Reshaping a minibinder against dUTPase

The dUTPase surface covered by this binder was largely helical, with exposed aromatic and aliphatic side chains bordered by charged and polar ones. A 63-residue minibinder lay across it using two helices. All structures and binding effects described here were computed, and none was measured.

Target sequence: MELTKLFNAQRQLDEHIEKEHPRQPGEDRLAKKILALHVELGELANEWRGFKFWSRDQKPRTIEHKFERFVDNLGNIEILKNPLLEEYVDNIHFAVSIALDLNVKPEKIAEFIITNVSPKKSIEDKFLYVNKKLVDLYEEIRDRNSANAVYYWVRLFEQLLQLGTILGFSWDEIEAAYFEKNKINHIRQENFY

Starting binder: RKRFRFKFDIEDLDAGNMSLEEIIEAMVVARELEDDGDDDSEEAKKLKKIVFKVFAKLVEDDQ

Predicted structure:
């Protein structure tokens, strides 16, 4: 697993967003990123669907057929989308953006990230535990405990990666989907998002 | 009450002079205590302080 490429790509996107949406005086943008990640975890659960006991449709949404017309006029080309993977990498996007605000260096912390999945937690428990680590992180940020915040960022990120493994994603799939979404996010900024 | 195994005596750990192996072991034990909800004992609190001190040194850039 190589994190340096993700951090570099995220830094460029965050700089693009800053240019198009400059920080306001007194804005706590780090807190907004944490809230955004909290929301994205909920959206990921919604695409997973397994907690929806009241529905006949409780299966993850992993395939969506989209047809796009390209400039070279090859006609409509079917593009297979994985909504679950797309929501998953939105979580990765915000987690890495938070790390940049904390001045986390991927080369210094990568070997402390544990991705082994424990069989002791249900997938519901894993979703909730990621949120617990997100709250633990926020509390240390609020209390200005910079080193503790980095520790809890490592804990948050490893829990998120373990969730990705449970959802059936390899790192190669995650990395590829991250970079595809990064391109989309740049385009959105150019179109007044 | 569960007893956690330590390869090293927590009182003997010096956050300023730990090997990488000792750091990883301390973090593994700290994780297990947090994950099991056993992180408010005095032993767990001492270990967490050591881990935080190690992380403080890791995140320092040039001094």
């Amino acid at each position: 697993m190589e994190l340096t490429k993700l951090f570099n790509a995220q830094r460029q996107l965050d700089e693009h967003i800053e240019k198009e949406h400059p920080r306001q005086p007194g804005e706590d943008r780090l807190a907004k990123k944490i809230l955004a990640l909290h929301v994205e975890l909920g959206e990921l659960a919604n695409e997973w669907r397994g907690f929806k006991f009241w529905s006949r449709d409780q299966k993850p949404r992993t395939i969506e057929h989209k047809f796009e017309r390209f400039v070279d006029n090859l006609g409509n080309i079917e593009i297979l989308k994985n909504p679950l993977l797309e929501e998953y990498v939105d979580n990765i996007h915000f987690a890495v953006s938070i790390a940049l605000d904390l001045n986390v260096k991927p080369e210094k912390i990568a070997e402390f990230i544990i991705t082994n999945v424990s069989p002791k937690k249900s997938i519901e428990d894993k979703f909730l535990y990621v949120n617990k680590k997100l709250v633990d992180l926020y509390e240390e940020i609020r209390d200005r405990n910079s080193a503790n915040a980095v520790y809890y960022w490592v804990r948050l990120f490893e829990q998120l990666l373990q969730l990705g493994t449970i959802l059936g994603f390899s790192w190669d799939e995650i990395e590829a989907a991250y970079f595809e979404k990064n391109k989309i996010n740049h385009i959105r900024q150019e179109n007044f998002y | 009450r569960k007893r956690f195994r330590f390869k090293f005596d927590i009182e003997d750990l010096d956050a300023g002079n730990m090997s990488l192996e000792e750091i990883i072991e301390a973090m593994v034990v700290a994780r297990e205590l947090e994950d099991d909800g056993d992180d408010d004992s005095e032993e767990a609190k001492k270990l967490k302080k050591i881990v935080f001190k190690v992380f403080a040194k890791l995140v320092e850039d040039d001094q």

At the start, the binder's L20, I23, I24, M27, F55 and L58 gathered around target F112, while its M27, V51, F52 and F55 met target Y151. Binder R31, E34 and D35 faced a polar region containing target Y129, K133 and R155. Each round changed the running best and was compared with it. All mutations are in the binder.

Round 1 combined D35L, V51A and L58Q, and predicted affinity fell. Binder D35 had bonded to target Y129 and R155, which a leucine side chain cannot do, while V51 and L58 had covered target Y151 and F112. The variant could not be placed reliably, so its new contacts were unknown.

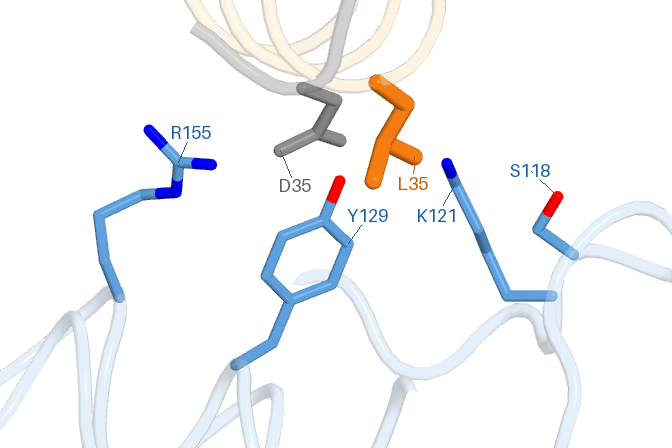
D35L near target K121, Y129 and R155, with the old side chain gray, the new one orange and target residues blue. The close-ups each come from a single predicted structure, whose polar contacts are dashed; the text counts only contacts that most of the models share.

In round 2, K48R, L58N and E60K were disfavored by the calculation. Binder R48 lacked the lysine's hydrogen bond to target Y152, and N58 only grazed the F112 ring that leucine had covered. These losses may have outweighed new packing by K60 on target V150 and by V59 on target I109 and F112.

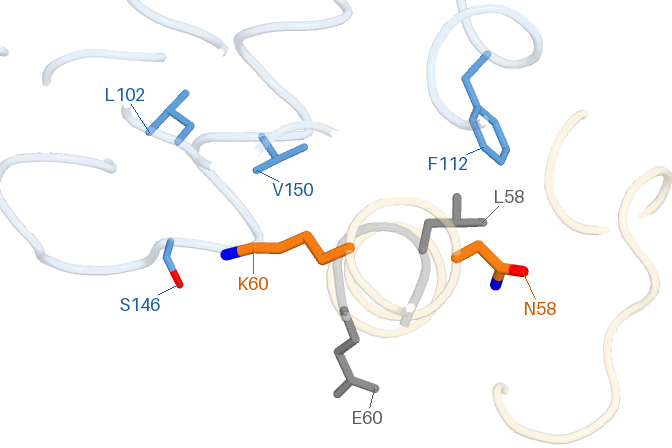
E60K and L58N with target F112, S146 and V150, the old binder overlaid on the new pose.

Round 3 tested R31Q alone, and predicted affinity rose. In the first helix, the arginine had paired with target E158 and bonded to the F112 backbone, but it also sat near the positive R155. Glutamine instead hydrogen-bonded to target Y129, K133 and R155, and binder M27 gained contact with R155. Replacing charge repulsion with neutral hydrogen bonding probably helped. This became the running best.

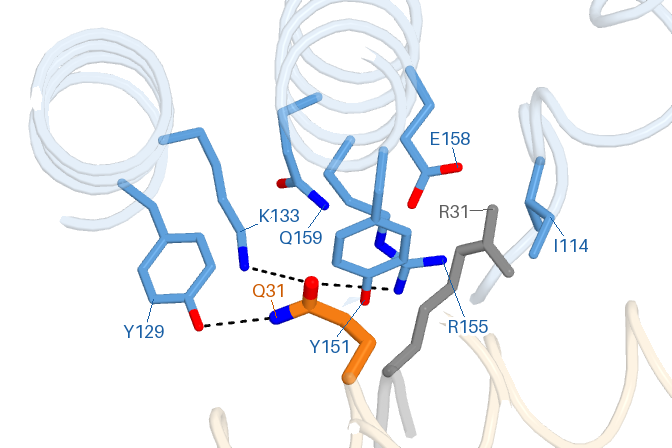
R31Q among target Y129, K133, R155 and E158.

Round 4 introduced D35N, F52N and D62N, which lowered predicted affinity. Binder N52 hydrogen-bonded to target N148 but gave up the phenylalanine's packing on Y151 and Y152. The other two mutations traded salt bridges with target K121 and K108 for hydrogen bonds elsewhere. Either kind of loss could have mattered.

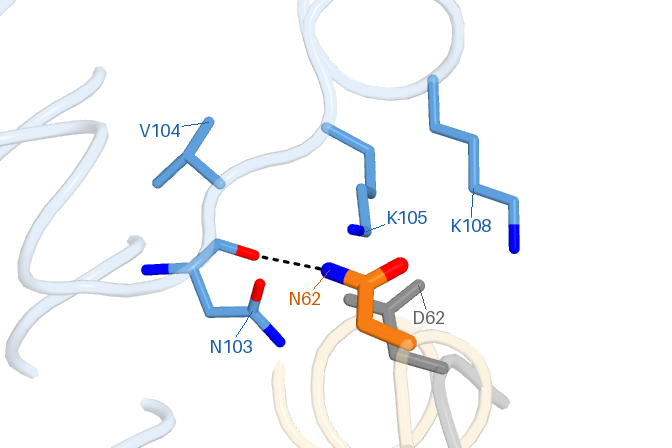
D62N beside target N103, K105 and K108.

With E34R, V59I and D61N in round 5, predicted affinity fell. Binder E34 had paired with target K132 and K133. Arginine gained a salt bridge to target D136 but brought positive charge to both lysines, a plausible cost. Binder I59 added contact with target S146, and position 61 remained marginal.

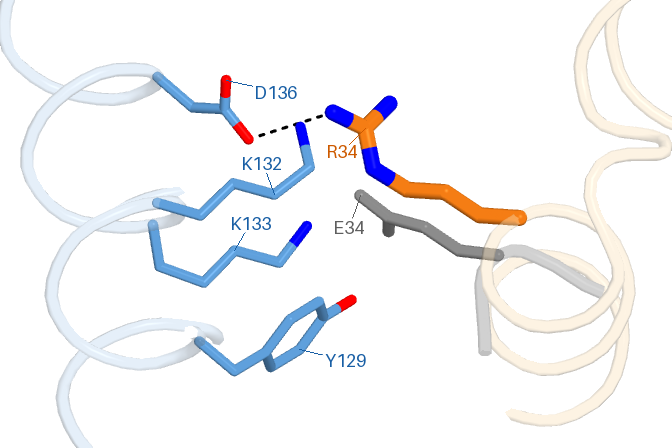
E34R with target Y129, K132, K133 and D136.

Round 6 made the single mutation I24L and left predicted affinity about the same. Both isomers packed against target F112 and I114, suggesting that either shape suited this spot. The running best kept isoleucine.

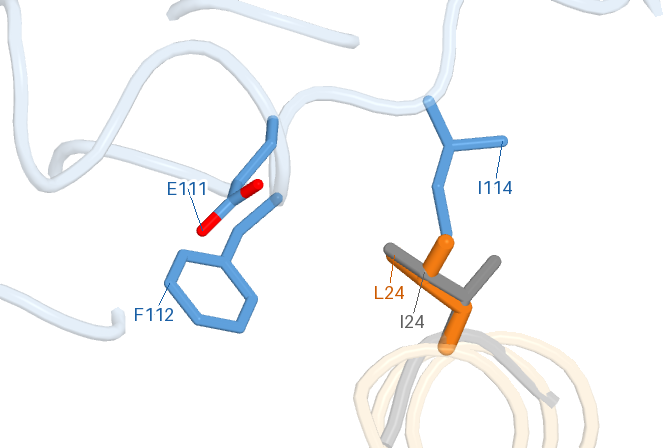
I24L next to target F112 and I114.

Round 7 brought together Q31E, E34N and F55M, and predicted affinity fell sharply. No dependable pose emerged. The mutations altered the hydrogen bonding of binder Q31, removed the acid facing target K132 and K133, and took away the ring that had touched target F112, V150, Y151 and V154. Their individual costs could not be separated.

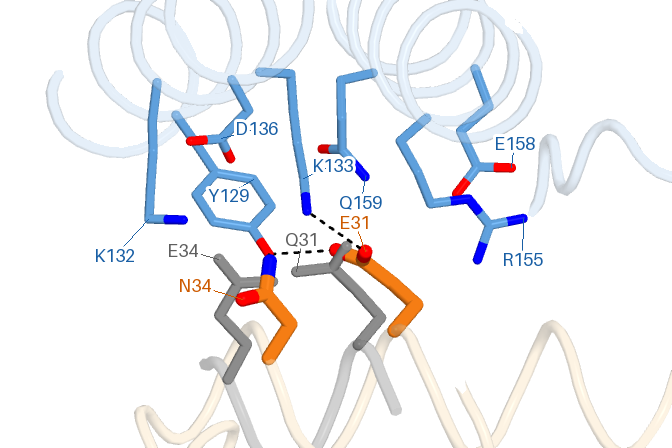
Q31E and E34N with target Y129, K132, K133 and R155.

In round 8, I23V, V28R and V59Q made little difference to predicted affinity. Binder V23 still reached target F112, whereas R28 only brushed I114. Binder Q59 exchanged packing on target A147 and V150 for a hydrogen bond to the A147 backbone, perhaps an even trade. None was kept.

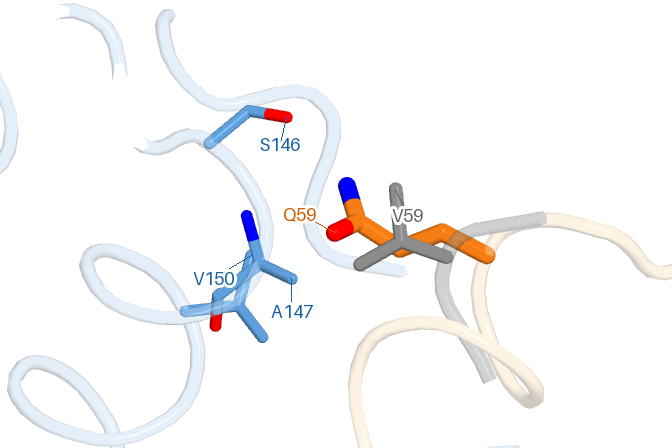
V59Q near target S146, A147 and V150.

The calculation disfavored round 9, which comprised K48Y, V59K and D62N. Binder Y48 gained packing on target Y151, and K59 bonded to the target L102 backbone while leaving A147. However, salt bridges from binder positions 62 and 36 to target K108 and K120 disappeared, which may have offset those gains.

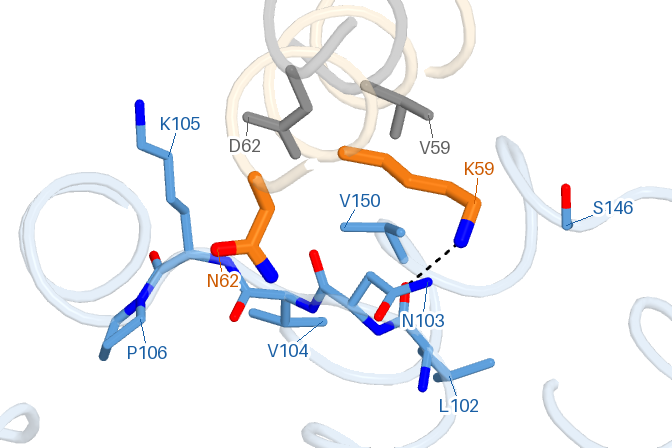
V59K and D62N with target L102, K105, S146 and V150.

Round 10 combined I23T, K48V and V59I, and the calculation favored it. Binder T23 retained contact with target F112, and V48 lay at the fringe of Y151 and Y152. The larger I59 reached target S146 as well as A147 and V150. That extra packing may have helped, although V59I had also been part of the disfavored round 5. All three entered the running best.

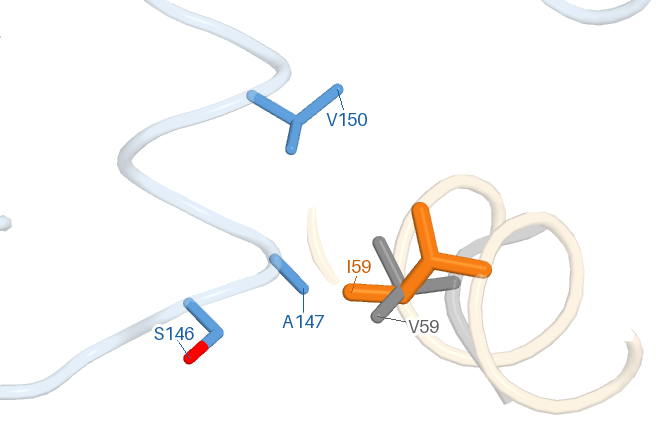
V59I against target S146, A147 and V150.

For E34K, F52Y and I59T in round 11, predicted affinity dropped. Binder K34 abandoned target Y129, K132 and K133 for a hydrogen bond to Y152, and the smaller T59 kept only target V150. Binder Y52 preserved the aromatic packing and added a hydrogen bond to target Y152, so the other two mutations seemed likelier causes.

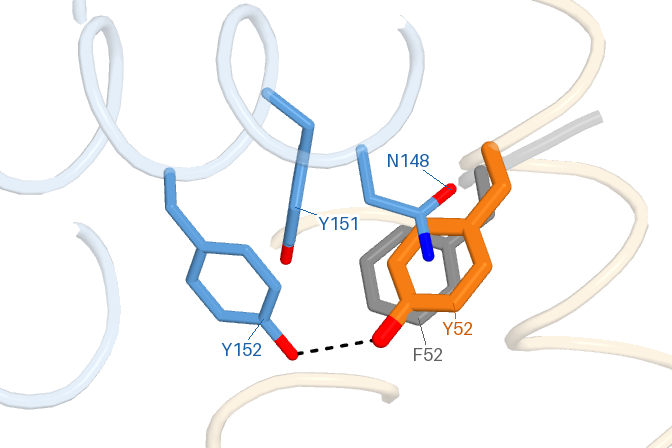
F52Y with target N148, Y151 and Y152.

Round 12 tried R5K, V51L and D62P, with predicted affinity essentially unchanged. Binder position 5 had no lasting target contact, and L51 packed on target Y151 as valine had. Proline in the binder's tail lost the salt bridge to target K108, suggesting that this pair was dispensable. The running best stayed as it was.

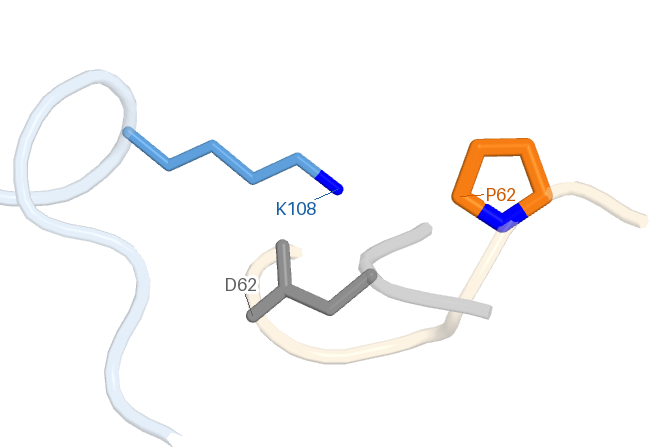
D62P near target K108, the old binder overlaid on the new pose.

Round 13 introduced E34K, D35E and I59F, and predicted affinity fell. Binder K34 lay near the like-charged target K133, and Q31 lost its hydrogen bond to that lysine. A salt bridge from binder E35 to target K126, and packing by F59 on K108, I109 and V150, apparently did not compensate.

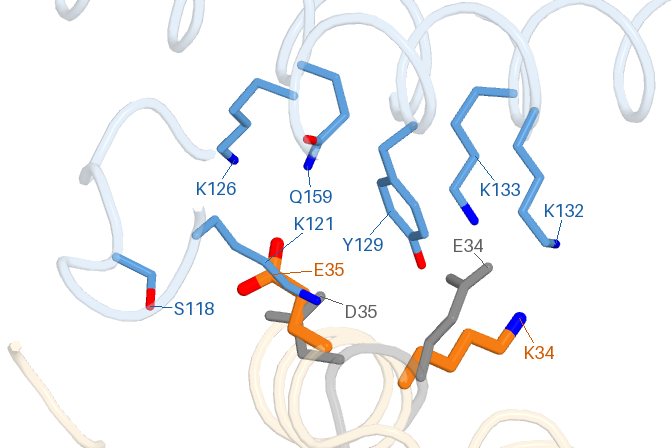
E34K and D35E with target K121, K126, K132 and K133.

In round 14, A56P alone caused a large fall in predicted affinity. Proline packed on target A147, which alanine had scarcely reached, but it lacks the backbone hydrogen that a helix uses for bonding. It probably distorted the binder's second helix. Distant contacts shifted too, with binder L20 leaving target E111 and Q31 leaving K133.

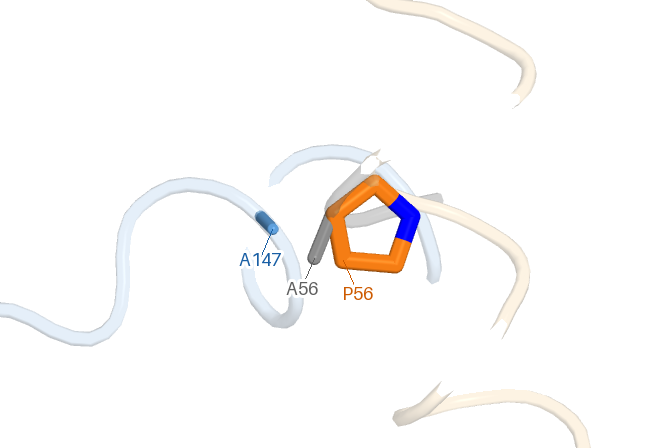
A56P beside target A147.

V28A, F52M and L58T, tested in round 15, were disfavored by the calculation. Binder position 28 stayed peripheral, and M52 touched the same target residues as phenylalanine, though without a flat ring. The short T58 lost target F112, while binder M27 lost Y151. Poorer coverage of these aromatics was a plausible explanation.

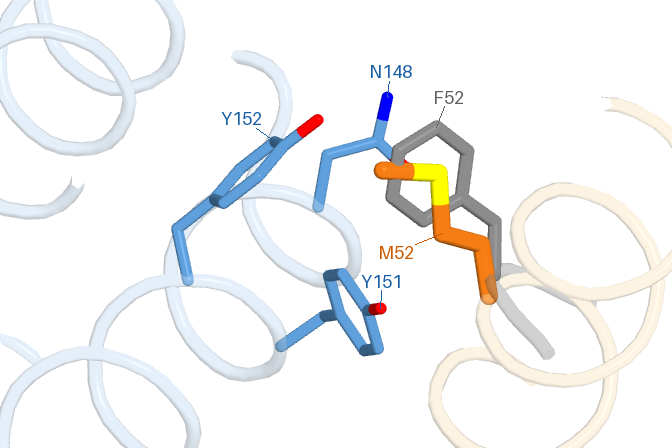
F52M with target N148, Y151 and Y152.

Round 16 combined L20V, E34Q and V51L, and predicted affinity rose. Binder V20 and L51 kept their predecessors' partners, target E111 and F112 for the former and Y151 for the latter. Q34 gave up the salt bridges but still packed on target K132 and hydrogen-bonded to K133, without placing an acid near target D136. Binder Q31 also reached target Q159. Relief of repulsion may have contributed, though no mutation was isolated. All three were carried forward.

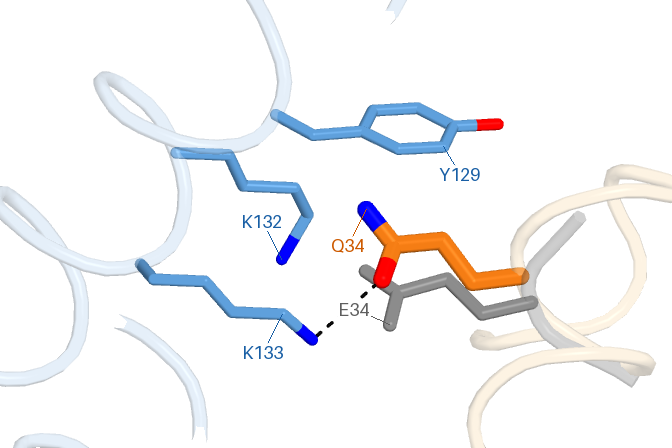
E34Q with target Y129, K132 and K133.

Round 17 tested V20I, M27K and A56L, and predicted affinity fell steeply. The variant had no trustworthy pose. Binder M27 had nestled against target F112, Y151 and R155, where lysine would bring positive charge to aromatic rings and an arginine. Crowding by binder L56 near target A147 was another possibility.

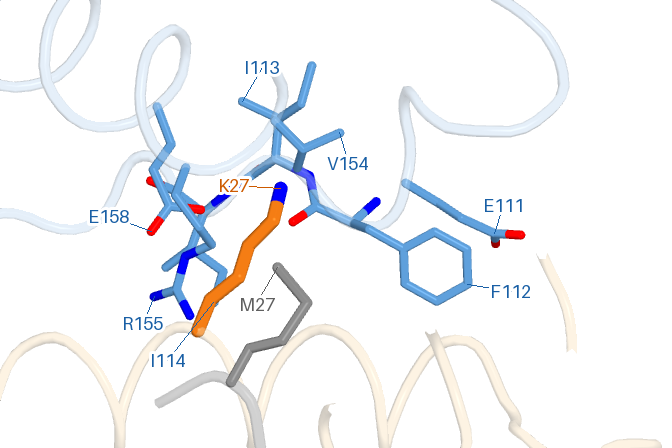
M27K with target F112, V154 and R155, the variant overlaid on the earlier design's pose.

The best design overall came from round 16 and carried L20V, I23T, R31Q, E34Q, K48V, V51L and V59I. Its predicted affinity was far above that of the starting binder, and its interface was modelled with confidence.

Final binder: RKRFRFKFDIEDLDAGNMSVEETIEAMVVAQELQDDGDDDSEEAKKLVKILFKVFAKLIEDDQ

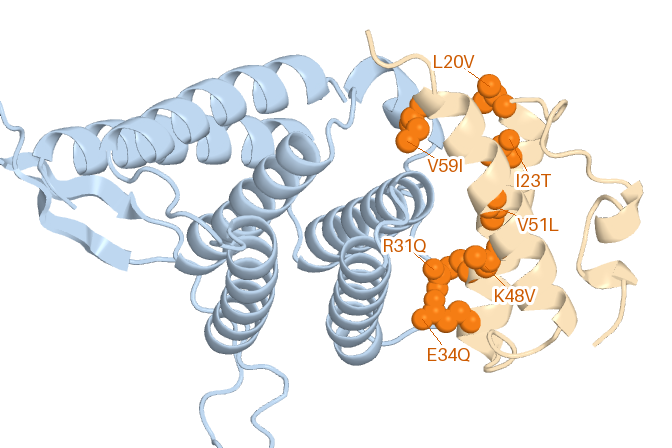
The final complex, with the target pale blue, the binder pale orange and side chains that differ from the start as orange spheres.

The predictions favored a binder that covered target F112 and Y151 with nonpolar side chains. Binder M27 and F55 spanned both rings, supported by L51 and F52 at Y151 and L58 at F112, while I24 and I59 covered target I114 and V150. Smaller side chains were accommodated at binder positions 20 and 23. Every variant that made position 58 polar or replaced F52 was disfavored, although each carried other mutations.

Along the polar border, the predictions favored neutral glutamine at binder positions 31 and 34, which ended up bonded to target Q159 and K133, with binder D35 retained beside target K121 and Y129. The evidence was clearest for R31Q, which was tested alone. The calculations argued against proline at binder position 56 and, less directly, against positive charge at positions 27 and 34, near the target's R155, K132 and K133.